Point mutations in a minibinder against a WXG100 family protein

The target was a WXG100 family type VII secretion target protein from a Chloroflexota bacterium.

Target sequence: MSPIYNKLGESPVWHINIDQIQRTGISEELDDDLAQLCTDLGDLWSAQLSFTEKLNAFLDHPNDWSKISENLADIRAEVDHIRWHSTSIESPLDTMGQYAYSQLED

Starting binder sequence: NLPRRLAEVMERHYVESTDITFKRSKEISERKYESAEEAFEALRRFLEKALELYEEFLEEIDEVIEEDEEEEAQ

Every structure and every change in binding described here was predicted by computation, and none was measured.

Trial 1 introduced p.Glu37Tyr into the binder's second helix, and the result was more likely to bind, by the model. The glutamate had rested against target Ala100 and Tyr101. Tyrosine kept both neighbors and also reached target Leu104. This patch is largely nonpolar, so an aromatic ring probably covered it better than a charged carboxylate could. The mutant became the current lead.

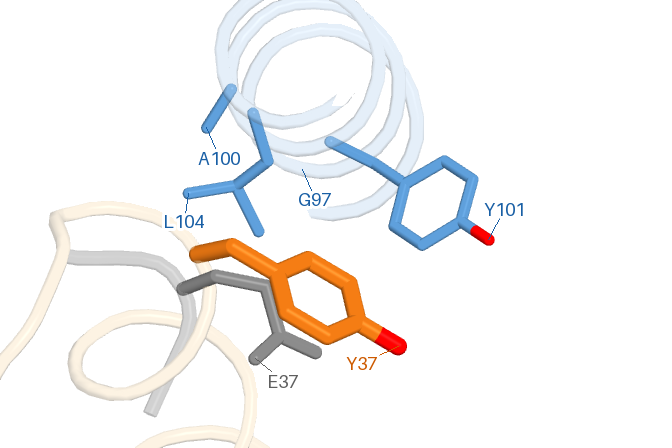
The p.Glu37Tyr site, with the old side chain in gray, the new one in orange, and target Gly97, Ala100, Tyr101 and Leu104 in blue. The close-ups each come from a single predicted structure, whose polar contacts are dashed; the text counts only contacts that most of the models share.

Trial 2 added p.Ser17Lys, in the first helix, which was computed to be favorable. Serine had touched target Phe51 and hydrogen-bonded to target Thr52; lysine kept only the Phe51 contact. Binder Tyr54 and Phe57 both gained target Val79, while the former lost its hydrogen bond to target Gln48 and the latter lost target Leu55. Lysine's long hydrocarbon stem may have suited the phenylalanine ring, though the rearranged contacts could also have contributed. The current lead now carried both Tyr37 and Lys17.

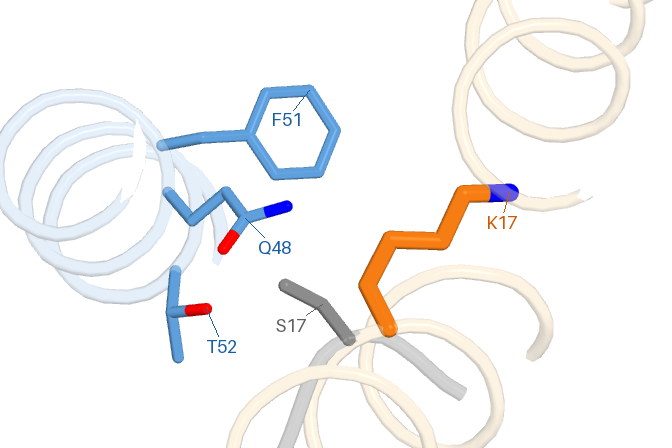
The p.Ser17Lys site with target Gln48, Phe51 and Thr52.

In trial 3, p.Ile61Leu left predicted binding about the same. This isoleucine, in the second helix, had only grazed target Leu72 and Arg76, whereas leucine settled against Leu72. Exchanging one hydrophobic isomer for another apparently offered little here, and the current lead was kept.

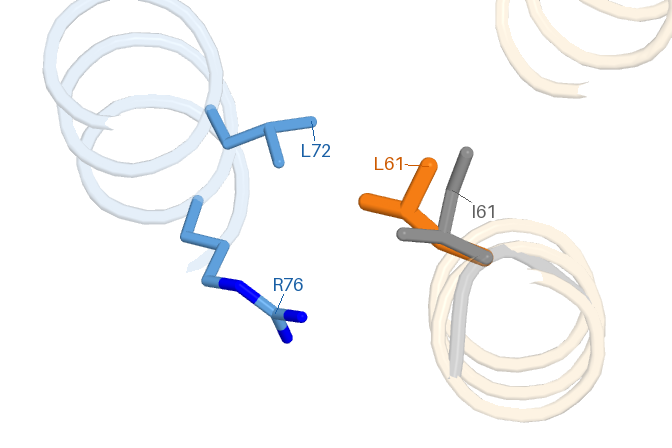
The p.Ile61Leu site with target Leu72 and Arg76.

With p.Arg24Pro, in trial 4, the binder was less likely to bind, by the model. Arginine had made no consistent contact with the target. Proline touched target Ile16, and binder Tyr33 and Leu47 picked up contacts, but binder Met10, Thr21 and Phe57 lost target Leu59, Trp45 and Val79, respectively. Proline lacks the amide hydrogen needed for helical hydrogen bonding, so it may have distorted the first helix. The mutation was dropped.

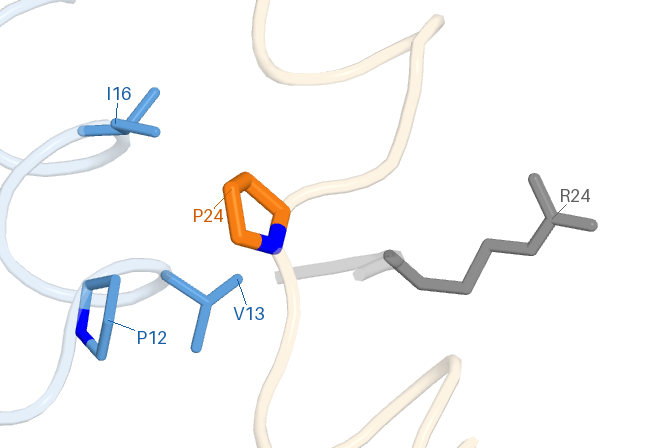
The p.Arg24Pro site with target Pro12, Val13 and Ile16, with the old binder superimposed on the new pose.

Trial 5 tested p.Leu6Ala, which was computed to be strongly unfavorable. Both side chains touched target Phe58 from the first helix, but alanine offers only a methyl group. Binder Met10 also traded target Leu59 for Leu72, and binder Phe57 traded target Val79 for Leu55. The smaller residue probably left a hydrophobic cluster underfilled, a loss that a surviving contact can conceal. Leucine stayed.

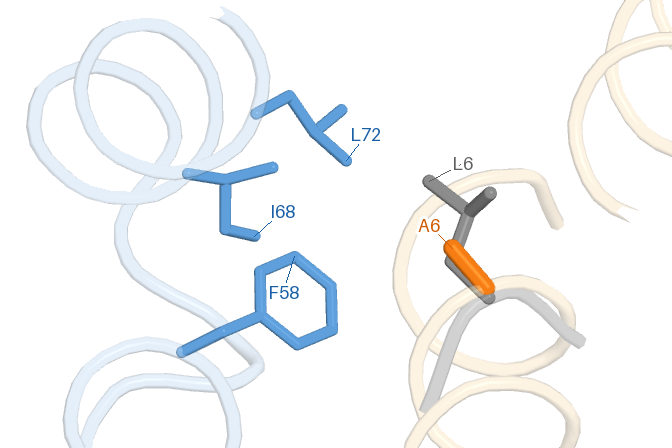
The p.Leu6Ala site with target Phe58, Ile68 and Leu72.

The p.Ser29Gly mutation of trial 6 was computed to be roughly neutral. Serine, in the first helix, had lain against target Pro12 and Val13 and hydrogen-bonded to the Pro12 backbone. Glycine gave up all of this and merely brushed target Ile16. The hydrogen bond may have been worth little because water could replace it. The current lead did not change.

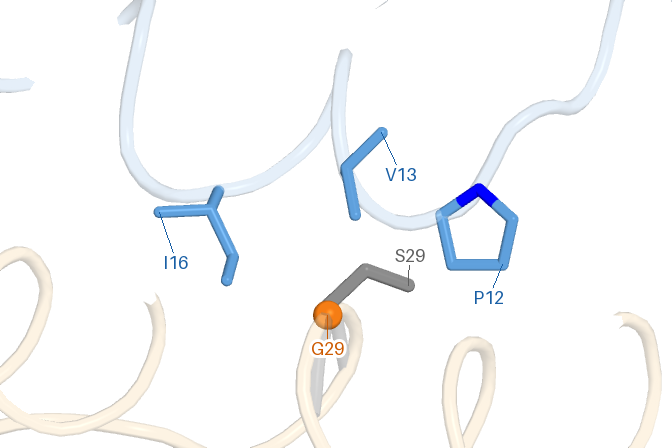
The p.Ser29Gly site with target Pro12, Val13 and Ile16.

Trial 7, p.Ala39Met, made the binder neither more nor less likely to bind, by the model. Alanine had no lasting contact from its place in the second helix. Methionine reached target Asn17, Gln20 and Ile21, and binder Leu58 gained target Arg76. Laying a flexible, nonpolar chain over a partly polar surface may have cost as much as it returned. It was not adopted.

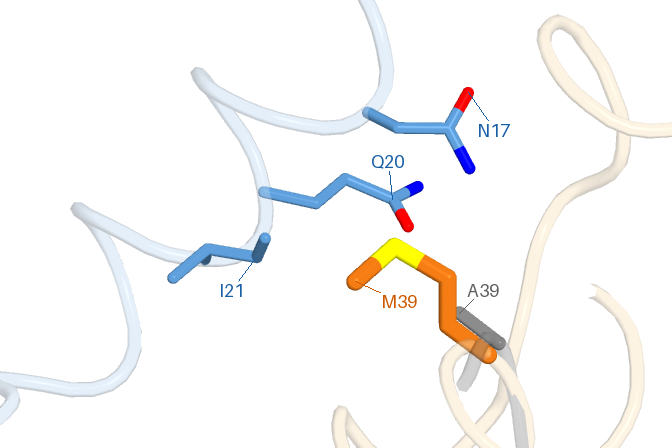
The p.Ala39Met site with target Asn17, Gln20 and Ile21.

In trial 8, the charge reversal p.Glu48Arg was computed to be unfavorable. The glutamate, in the second helix, had not engaged the target. Arginine formed a salt bridge with target Glu90, as did binder Arg44, and binder Phe40 gained target Leu37. On the other helix, however, binder Thr21 and Phe22 lost target Trp45, and Phe22 also lost target Leu49. The new ion pairs plausibly failed to repay that lost hydrophobic packing, and the mutation was discarded.

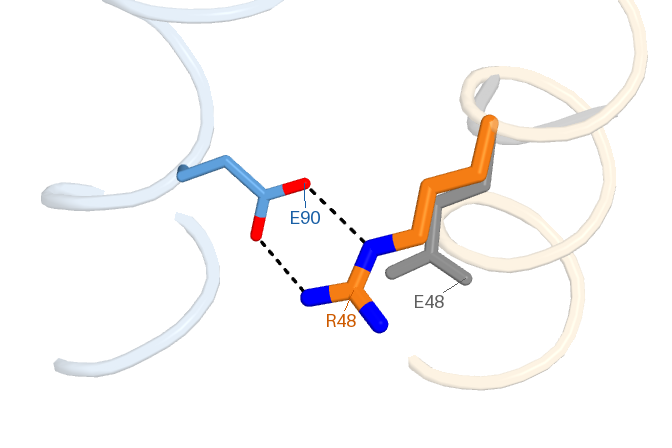
The p.Glu48Arg site with target Glu90.

Trial 9 made p.Ala7Val, with no appreciable change in predicted binding. Alanine, in the first helix, had been just within reach of target Phe58, Leu59 and Pro62. Valine made firmer contact with Pro62, a loop residue, but this small addition seemed to count for little. The current lead retained alanine.

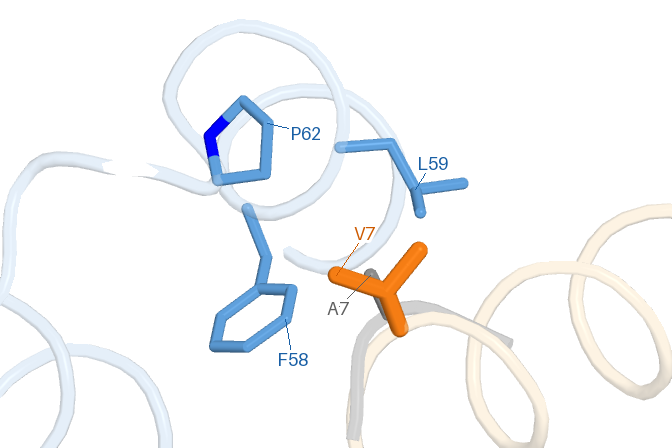
The p.Ala7Val site with target Phe58, Leu59 and Pro62.

At the same position, p.Ala7Tyr in trial 10 was also computed to be about neutral. Where alanine had made only glancing contacts, the ring lay against target Leu59 and Pro62. Binder Leu58 gained target Arg76, while binder Pro3 lost target Ile68 and binder Leu6 lost target Phe58. Gains and losses may have canceled, and tyrosine was not kept.

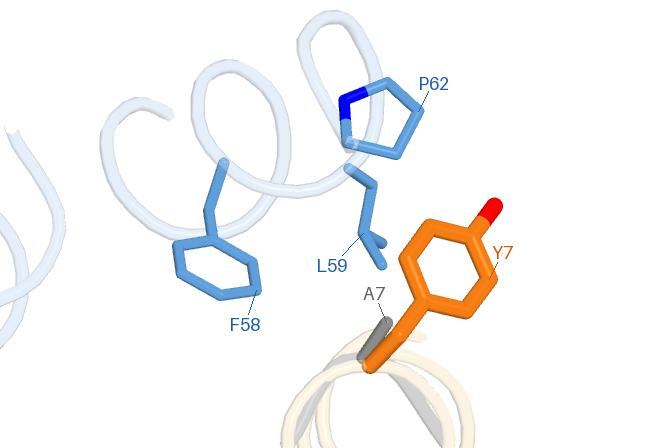
The p.Ala7Tyr site with target Phe58, Leu59 and Pro62.

Trial 11 tried p.Ala7Ile, and the binder was about as likely to bind as the current lead, by the model. Like valine, isoleucine firmed up the contact with target Pro62. Binder Leu58 again gained target Arg76, and binder Pro3 lost target Ile68. Such indifference to size suggested that position 7 lay at a roomy edge of the interface. Alanine remained.

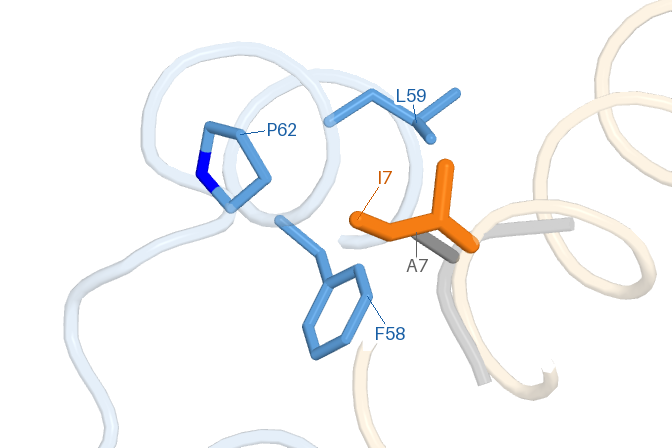
The p.Ala7Ile site with target Phe58, Leu59 and Pro62.

After p.Leu43Glu, in trial 12, the binder was far less likely to bind, by the model. Leucine, in the second helix, had nestled against target Val13 and Leu41. Glutamate left both and instead touched and hydrogen-bonded to target Asn17. Binder Tyr14 lost target Asn56, and binder Phe22 lost target Trp45 and Leu49. A carboxylate is costly to strip of water, and the new hydrogen bond probably could not compensate for vacating a nonpolar site. The current lead stood.

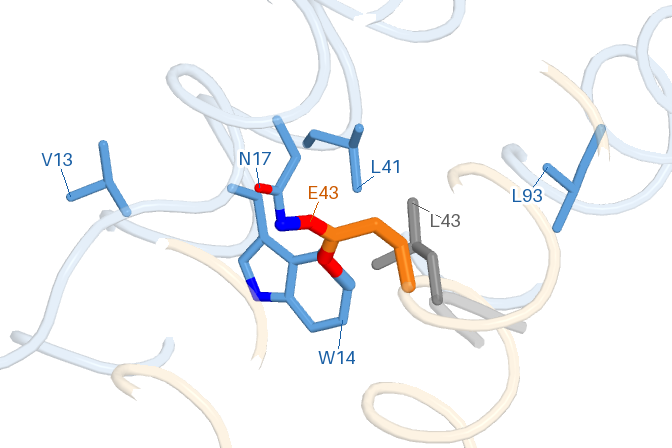
The p.Leu43Glu site with target Val13, Trp14, Asn17, Leu41 and Leu93.

Trial 13 brought p.Tyr54Arg, computed to be unfavorable. From the second helix, tyrosine had contacted target Gln48, Phe51, Val79 and Ile82. Arginine reached the same residues, now with a hydrogen bond to Gln48. Surrounding contacts shifted in both directions, with binder Lys17, Thr21 and Phe57 losing target Phe51, Trp45 and Val79, respectively. This mostly hydrophobic pocket likely preferred a ring to a positive charge, and tyrosine was retained.

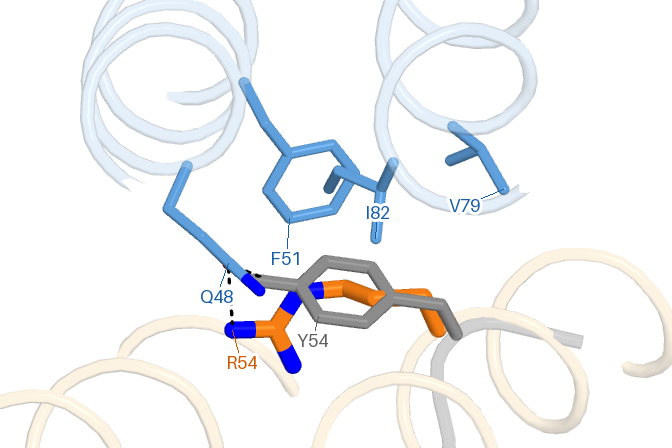
The p.Tyr54Arg site with target Gln48, Phe51, Val79 and Ile82.

In trial 14, p.Glu11His was computed to be highly unfavorable. Glutamate and histidine both leaned on target Leu59 from the first helix. Elsewhere, binder Tyr33 gained target Gln20, and binder Phe57 exchanged target Val79 for Leu55. These modest shifts did not explain so large an effect. The mutation was set aside.

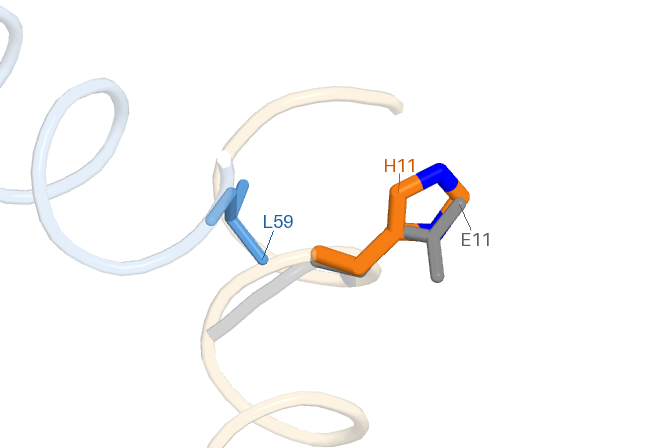
The p.Glu11His site with target Leu59.

The p.Pro3Val mutation in trial 15 left the binder less likely to bind, by the model. Valine preserved proline's contacts with target Trp65 and Ile68, and binder Ser25, Tyr33 and Phe40 even gained interactions, so the contacts did not account for the decline. Proline is often comfortable in the opening turn of a helix, and its rigidity may have helped there. It stayed in the current lead.

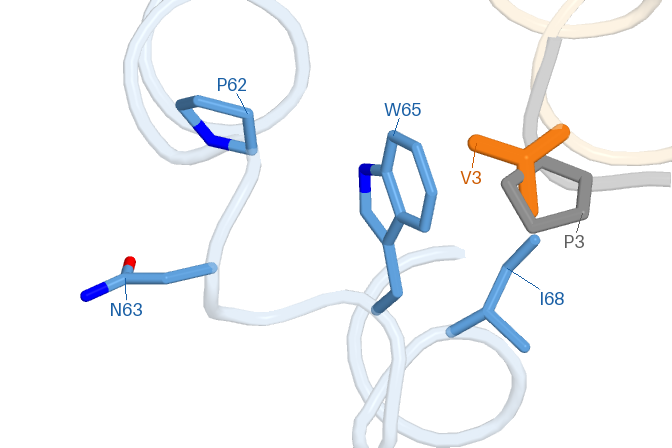
The p.Pro3Val site with target Pro62, Asn63, Trp65 and Ile68.

Trial 16 returned to position 11 with p.Glu11Leu, which proved essentially neutral in the model. Leucine touched target Leu59 just as glutamate had. The negative charge therefore seemed dispensable, and the earlier penalty was probably particular to histidine, perhaps to its ring shape or weaker helix preference. The current lead kept glutamate.

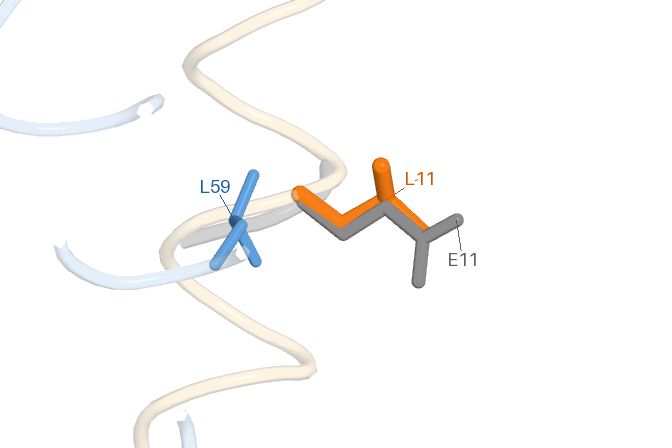
The p.Glu11Leu site with target Leu59.

For p.Leu47Ala, in trial 17, the computed effect was unfavorable. Leucine, in the second helix, had rested on target Ile89; alanine touched both Ile89 and target Ser86. Target Gly97 passed from binder Phe40 to binder Tyr37, Phe40 gained target Leu37, and binder Phe57 swapped target Val79 for Leu55. Despite its extra neighbor, alanine probably buried less nonpolar surface, and it was not carried forward.

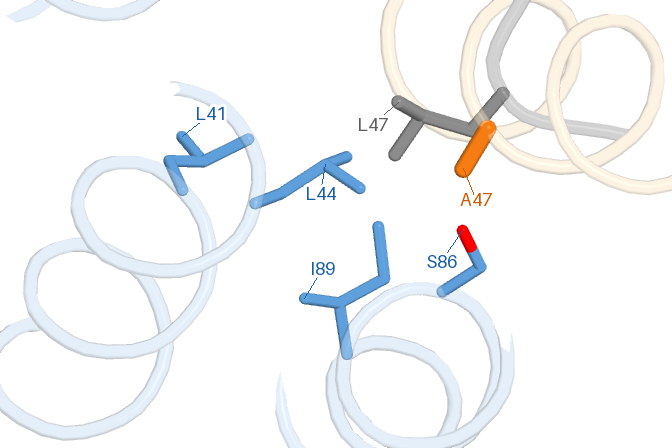
The p.Leu47Ala site with target Leu41, Leu44, Ser86 and Ile89.

Trial 18 tested p.Met10Arg, and the mutant was much less likely to bind, by the model. Methionine, in the first helix, had fitted among target Leu55, Phe58, Leu59 and Ile75. Arginine kept Leu55 and Phe58, lost Leu59 and Ile75, and hydrogen-bonded to the backbone of target Asn56. Despite some gains elsewhere, binder Pro3, Lys17 and Thr21 lost target Ile68, Phe51 and Trp45, respectively. The charged group was presumably ill suited to so oily a pocket, and methionine stayed.

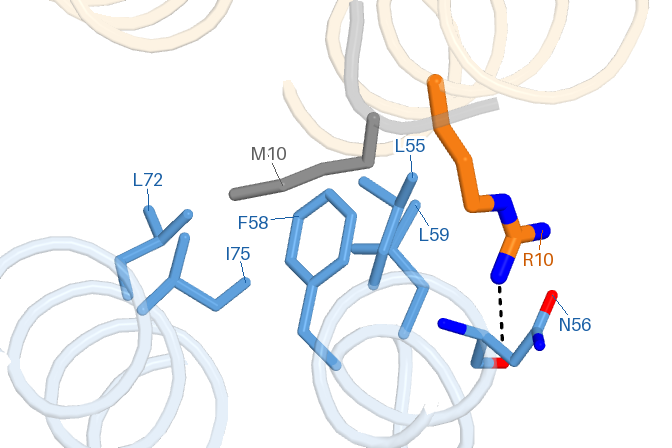
The p.Met10Arg site with target Leu55, Asn56, Phe58, Leu59, Leu72 and Ile75.

The best design overall carried only p.Glu37Tyr and p.Ser17Lys. By the model, it was more likely to bind than the starting design, and its interface was predicted with confidence.

Final binder sequence: NLPRRLAEVMERHYVEKTDITFKRSKEISERKYESAYEAFEALRRFLEKALELYEEFLEEIDEVIEEDEEEEAQ

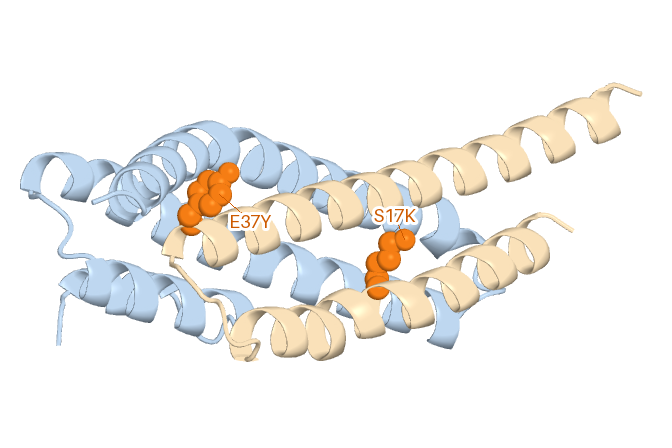
The whole final complex, with the target in pale blue, the binder in pale orange, and the side chains that differ from the start as orange spheres.

For this target, the predictions favored well-filled hydrophobic contacts along both binder helices. On the first, they favored Pro3 beside target Trp65 and Ile68, the bulk of Leu6 against target Phe58, uncharged Met10 in the pocket around target Leu55 and Ile75, and lysine over serine at position 17 beside target Phe51. On the second, they favored aromatic Tyr37 over target Ala100, Tyr101 and Leu104, nonpolar Leu43 against target Val13 and Leu41, full-sized Leu47 on target Ile89, and the ring of Tyr54 among target Phe51, Val79 and Ile82. Binder Tyr14, Phe22, Phe40 and Phe57 also lined the modeled interface, and binder Glu55 and Asp62 formed salt bridges with target Arg83 and Arg76, but none of these was mutated.

Binder positions 7, 29, 39 and 61 tolerated the changes tried without predicted benefit, and position 11 accepted leucine but not histidine. The predictions argued against placing charges in the hydrophobic sites, shrinking Leu6 or Leu47 to alanine, putting proline inside the first helix, and gaining a salt bridge or hydrogen bond at the expense of nonpolar packing.